Variants of a minibinder against a Planococcus DUF1259 domain-containing protein

The binder covered a surface made mostly of β-strands, with their adjoining loops, on a DUF1259 domain-containing protein from Planococcus. All structures and binding effects described here were computed, and none was measured.

Target sequence: MKIEHTIMDLAQQVGNLLEAETDTTDMECLIKKNRTVTIELHDKSFDCTLEHDISFRNLKSDGSAMNEADIYLLPEEVPLFTQALQQYPIALPTEFEQSIDSNPNIVCLRLTTEEPPENFAARLAAALRQID

Starting binder, 75 residues: SPNSEEMYNLVNINEVWDRAEAEFKKIAEAEGLEEKLSPEELLDRKQDLLVEFMYERVAIAQEEMRKLRLADRAQ

This is the structural model for those sequences.
């Protein structure tokens, strides 16, 4: 029996995969996921909360959608995160520009992929676990 | 193209720290804090200002990223 997928069903699935609340409009699901990073500067440290912005829109009948994410990382986290993300069968990223000045910069990795939202969310969740 | 990865430098934490230190110097001179506070209290006040500047800088930078995404969608 074929089960019809709705944006609300996918939003719940994506929210569960990312352990985050979702906000769904007509054709777009928005997910905001917080992470706390510890920043060491000089001889002290403090916590900084970063808010990832994740979304999917334009859900098609074949289940694919346009997925977008702004992921906020420390520069030293980028290789581990991108390696984990690339373990799934998708097109490889085209190019990265990376600051080499040093920790403690904060960078944004902006991702755009066309695939089923649950596939993207699972890949993203796995990659995020590598930098927790 | 539907598949892409782009990286942006968002916040330079050393620059934020330098700004907090400069602003703290101004406050400390104006209020005579070096005569009133212990070294530990001075450091705590400077750290509070750093945290405040960091939250502000990150919030501004994230909002600029959101504006860029909306502008890109309009293309």

In the starting design, binder residues 4–11 formed a strand paired with target I106–T112. The first helix lay against target I39–K44, and the second ran from target F46 toward E68 and D70. Each design was made from, and compared with, the best one so far, termed the current lead. All replacements were in the binder.

(1) The Q47I/R69Y variant was predicted to engage the target less strongly than the starting design. Binder I47 settled against target K44. Binder Y69 hydrogen-bonded to target S55 and the E68 backbone, but gave up the arginine's salt bridges to target E68 and D70, a loss that may have outweighed the new contacts.

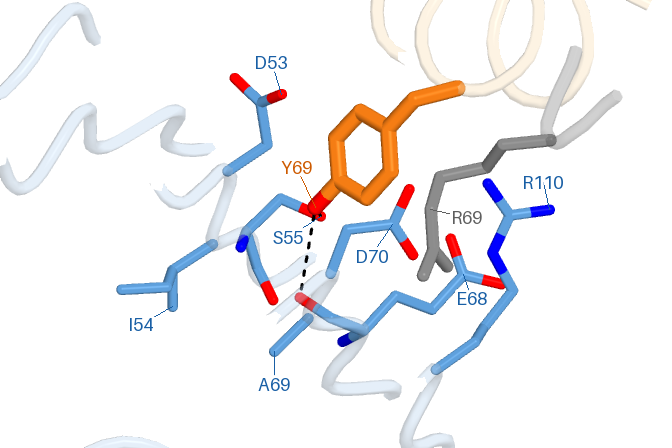
R69Y, with the old side chain in gray, the new one in orange, and target residues including S55, E68 and D70 in blue. Each close-up shows one of several predicted models, with close polar atoms joined by dashes; the text goes by what most predictions agree on, which may be fewer bonds.

(2) N3H/M65F tended to worsen predicted binding. Binder H3 stayed against target T113 but lacked the asparagine's hydrogen bond to the target E114 backbone. Binder F65 still touched target C108, while its other packing shifted from target R110 to Y72. Either replacement could have been responsible.

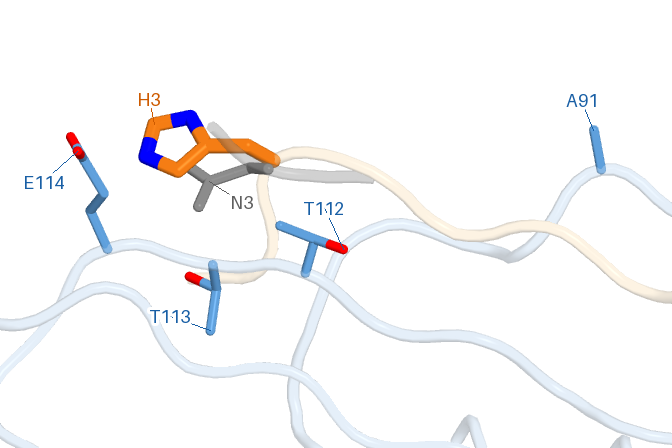
N3H beside target T112, T113 and E114.

(3) Given S4D/R73D, the design was expected to fall short of the current lead. Binder D4 preserved the backbone pairing with target T112. Reversing the charge at position 73 exchanged salt bridges to target E28 and E68 for one to R57, and left a carboxylate near target E68, where it was probably repelled.

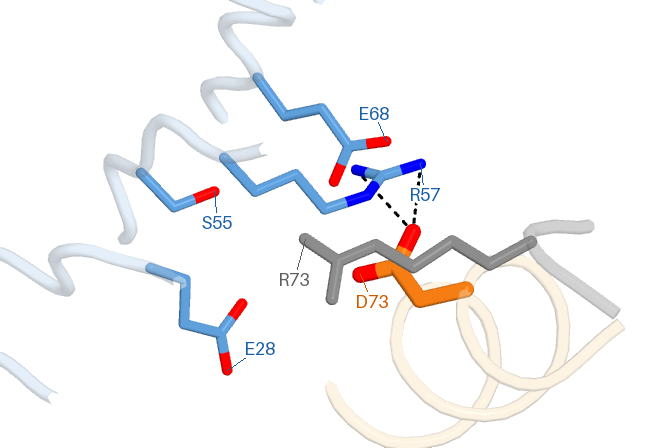
R73D with target E28, S55, R57 and E68.

(4) The Q62A/D72N variant bound less strongly than the current lead in the prediction. Binder Q62 had hydrogen-bonded to the target E51 backbone and rested on target Y72, which the short alanine only grazed. Position 72 lost just a marginal contact with target R110, making Q62A the likelier cause.

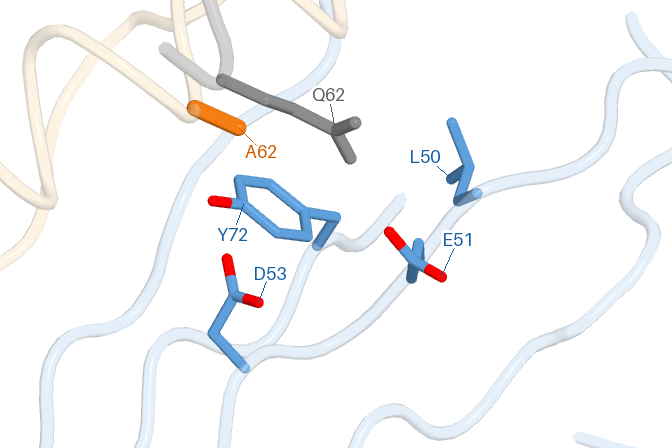
Q62A with target L50, E51, D53 and Y72.

(5) M7I/R69I tended to weaken modelled binding. Binder I7 remained among target F96, V107 and L109 but no longer reached V78. Binder I69 lay against target D70 and R110 without forming salt bridges, again suggesting that packing could not substitute for the arginine's charge.

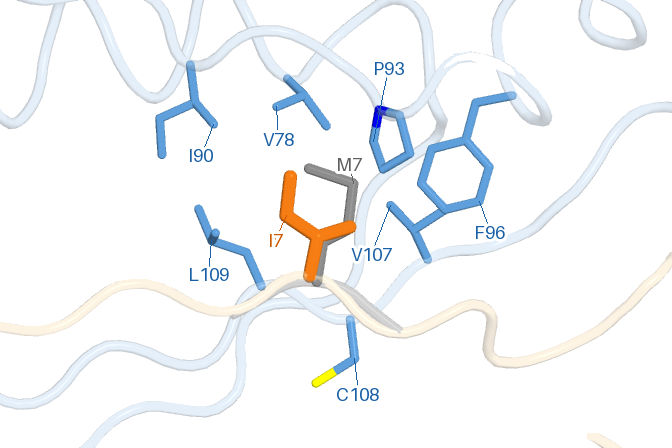
M7I with target V78, F96, V107 and L109.

(6) With E6F/R73M, binding was expected to fall below that of the current lead. Binder F6 kept the backbone hydrogen bond to target R110. Binder M73 still leaned on target R57 but could not form salt bridges with E28 and E68. Relieving the repulsion from target R57 apparently did not compensate.

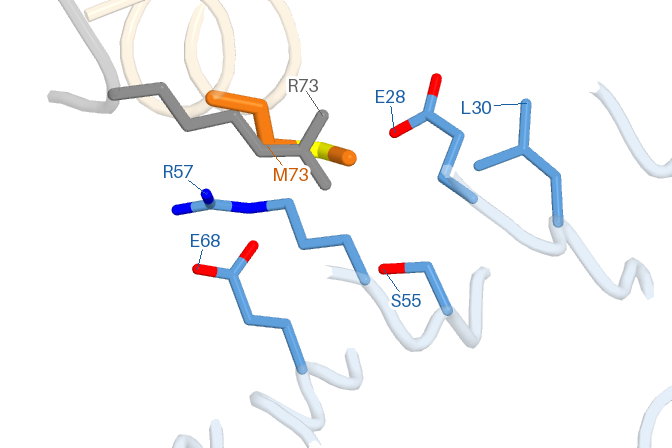
R73M with target E28, R57 and E68.

(7) The E6G/R69P variant was computed to hold the target less firmly than the current lead. Binder P69 lost the salt bridges to target E68 and D70. Binder G6 stayed paired with target R110, although binder S4 came unpaired from target T112. Proline tends to disrupt helices and glycine to loosen strands, so both may have contributed.

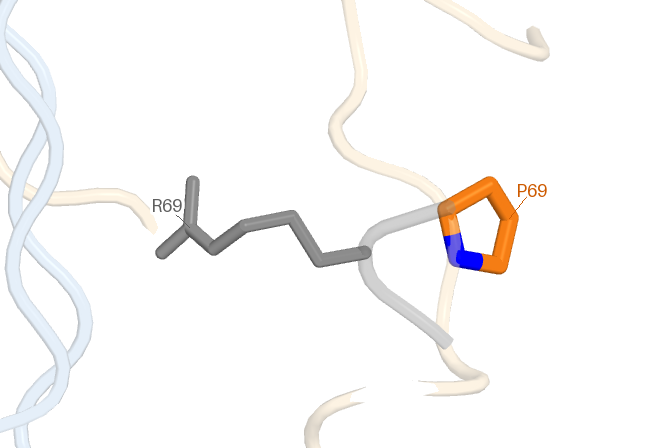
R69P, with the old binder superimposed on the new pose and no target residue near enough to draw.

(8) P2K/L10V improved predicted binding, and this design replaced the starting one as the current lead. Binder V10 retained the leucine's contacts with target Y72 and C108 and added packing against I106 and V107. Position 2 touched the target only lightly before and after. The β-branched valine, well suited to a strand, was the more plausible contributor, though it was not tested alone.

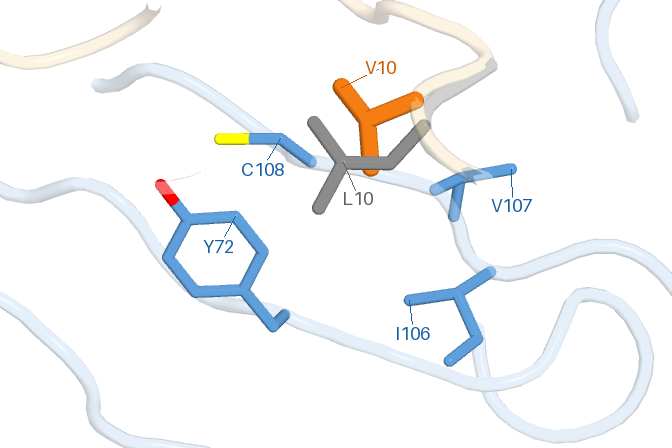
L10V with target Y72, I106, V107 and C108.

(9) Given Q47F/D72Q, the design was expected to surpass the current lead, and both replacements were carried forward. Where binder Q47 had only brushed target K44, the F47 ring lay against target L41, K44, S45 and F46. Binder Q72 gained a hydrogen bond to target R110. Elsewhere, binder D44 formed a salt bridge with target K44, and target F46 gained binder Y55 as a partner while losing L50. Fuller burial of this patch and the new polar bonds may both have helped.

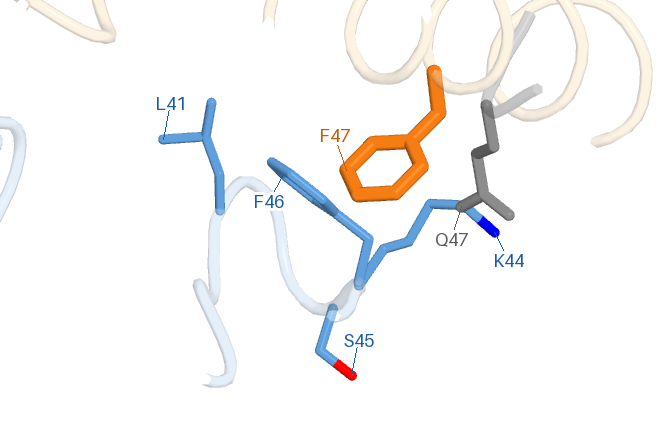
Q47F with target L41, K44, S45 and F46.

(10) The E5L/M65E variant was predicted to engage the target about as strongly as the current lead, which was retained. Binder L5 stayed on target L111 but moved from Y88 and I90 to F96 and L109. Binder E65 gained a salt bridge to target R110 and lost packing against C108, changes that may have offset each other.

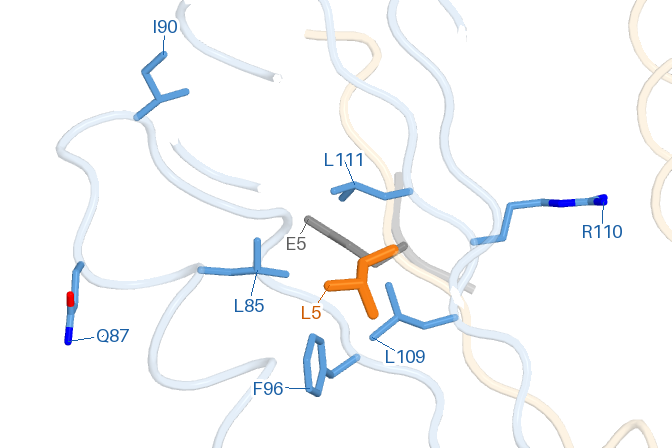
E5L with target I90, F96, L109 and L111.

(11) K2N/V11I tended to leave modelled binding alone. Binder K2 rested on target M66 in the current lead, whereas N2 hydrogen-bonded to target E114. Binder I11 reproduced the valine's backbone pairing and packing with target I106, so its extra carbon found no new partner.

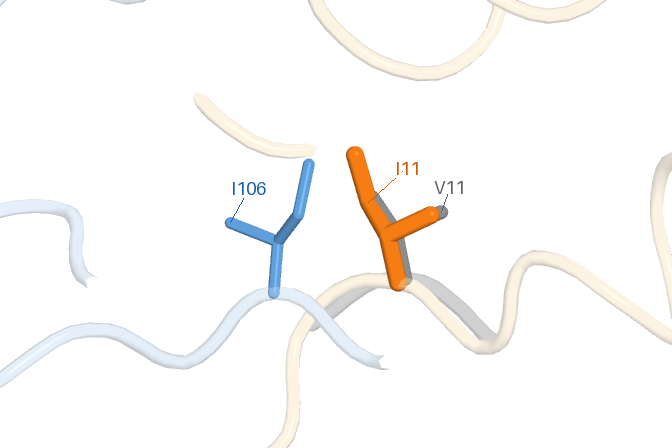
V11I beside target I106.

(12) With E5Y/N9D, the design was expected to roughly equal the current lead. Binder Y5 left target Y88 and I90 and spread over L92, P93, F96, L109 and L111. Binder D9 made only glancing contacts where the asparagine had rested on target N105. The ring's broader footprint brought no evident net gain.

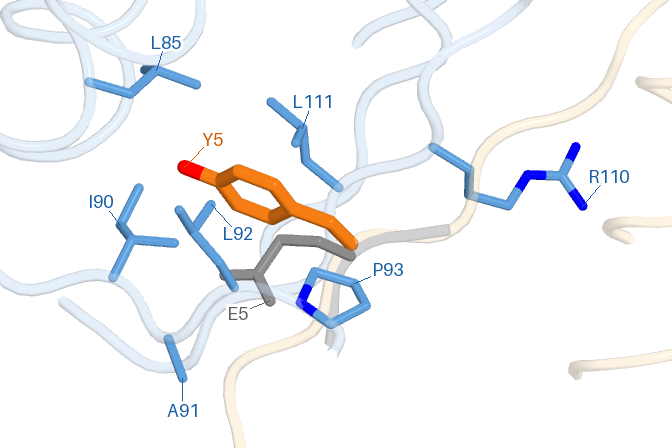
E5Y with target I90, L92, P93 and L111.

(13) The K2N/A22K variant bound about as strongly as the current lead in the prediction. Here binder N2 lay against target M66, as the lysine had. Position 22, in the first helix, made no lasting target contact as either alanine or lysine, consistent with the unchanged outcome.

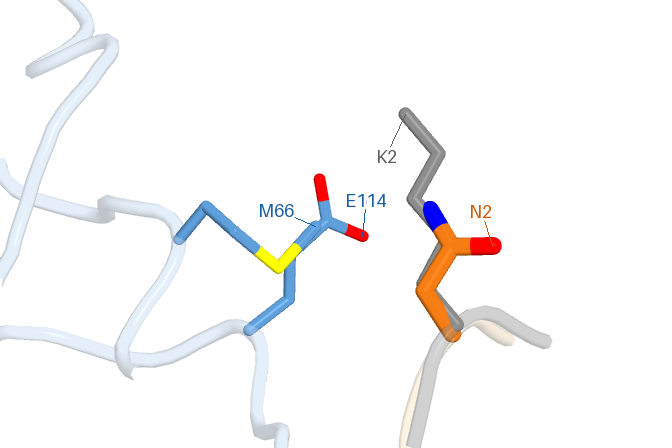
K2N with target M66 and E114.

(14) E5R/N9H had little effect on computed binding. Despite the charge reversal, binder R5 kept contact with target I90 and L111, exchanging Y88 for L109. Binder H9 only skimmed target N105. Charge at position 5 therefore seemed to matter little.

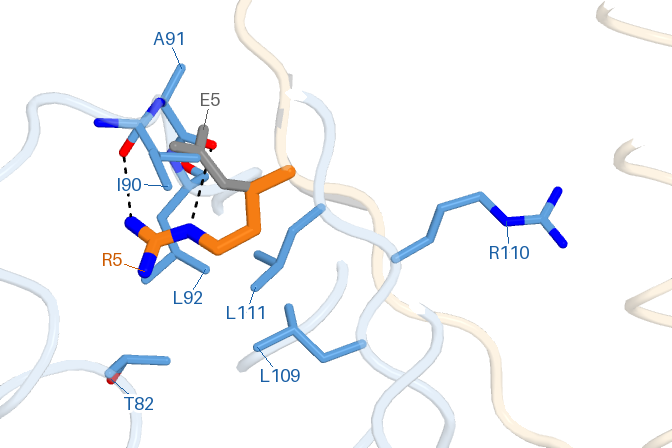
E5R with target I90, L109 and L111.

(15) Given K2N/E5I, binding was expected to stay close to that of the current lead. Binder N2 traded contact with target M66 for a hydrogen bond to E114. Binder I5 held target I90 and L111 but not Y88, and binder M7 lost contact with target V107. These exchanges appeared to be minor or to cancel.

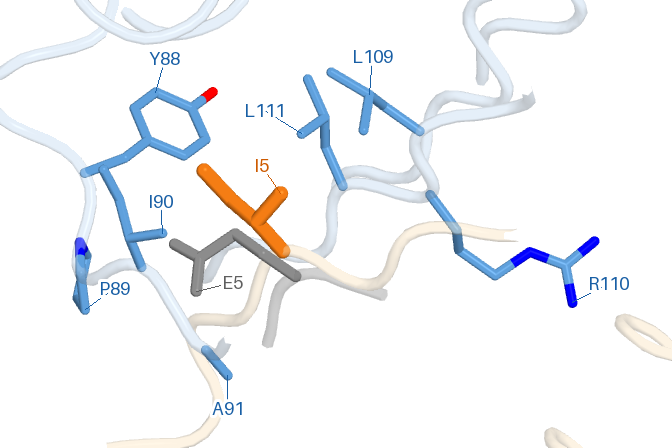
E5I with target Y88, I90 and L111.

(16) The S4E/E5Q variant was predicted to bind about as well as the current lead. Binder E4 maintained the backbone hydrogen bond to target T112, while Q5 packed against target L111 alone. This stretch of strand probably depended more on its backbone than on its side chains.

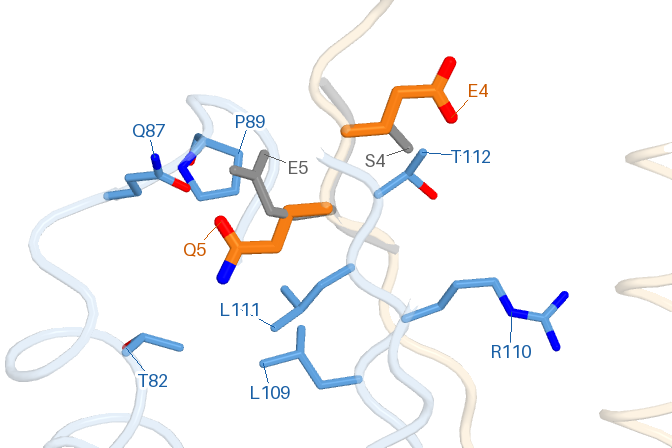
S4E and E5Q with target L109, R110, L111 and T112.

(17) E5I/M7V left predicted binding essentially unchanged. Binder I5 contacted target L92, F96 and L111. Binder V7 reached only target F96 and L109, whereas the methionine had spanned V78, L92, P93, V107 and L109. Together the two branched residues may have covered this nonpolar patch adequately.

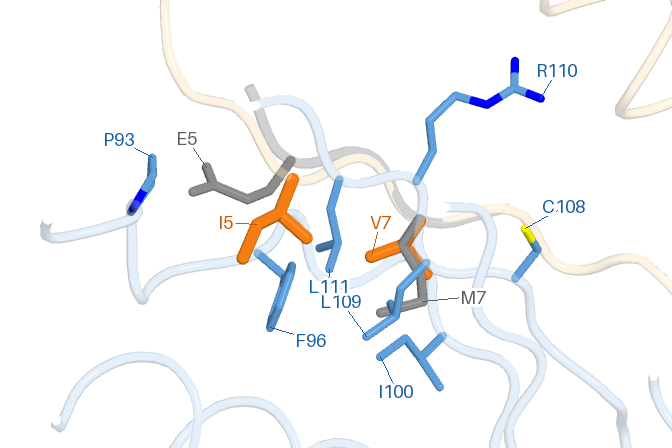
E5I and M7V with target P93, F96, L109 and L111.

The best design overall was design 9, which carried P2K/L10V/Q47F/D72Q. It was predicted to bind far better than the starting design, and its interface was modelled with confidence.

Final binder: SKNSEEMYNVVNINEVWDRAEAEFKKIAEAEGLEEKLSPEELLDRKFDLLVEFMYERVAIAQEEMRKLRLAQRAQ

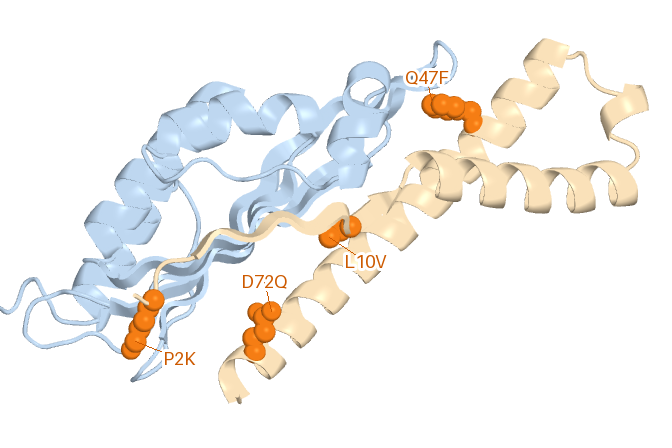
The final complex, with the target in pale blue, the binder in pale orange, and side chains that differ from the start as orange spheres.

Overall, the predictions favored a binder strand whose backbone paired with target I106–T112 through positions 4, 6, 8, 10 and 11, with nonpolar side chains at 7, 10 and 11. They also favored hydrophobic cover of target L41 and F46, supplied by binder W17, F47, V51, M54 and Y55. Valine at 10, an aromatic ring at 47 and a glutamine at 72 that reached target R110 all accompanied gains, although each arrived with a second replacement.

Arginines at binder positions 69 and 73 appeared to suit the acidic cluster of target E28, E68 and D70, since every design that replaced either had weaker predicted binding. The predictions argued against removing those charges and, less firmly, against shortening binder Q62 or introducing N3H/M65F. Positions 2, 5 and 9 tolerated varied side chains, and added hydrophobic bulk at 5 offered no predicted advantage in the combinations tried.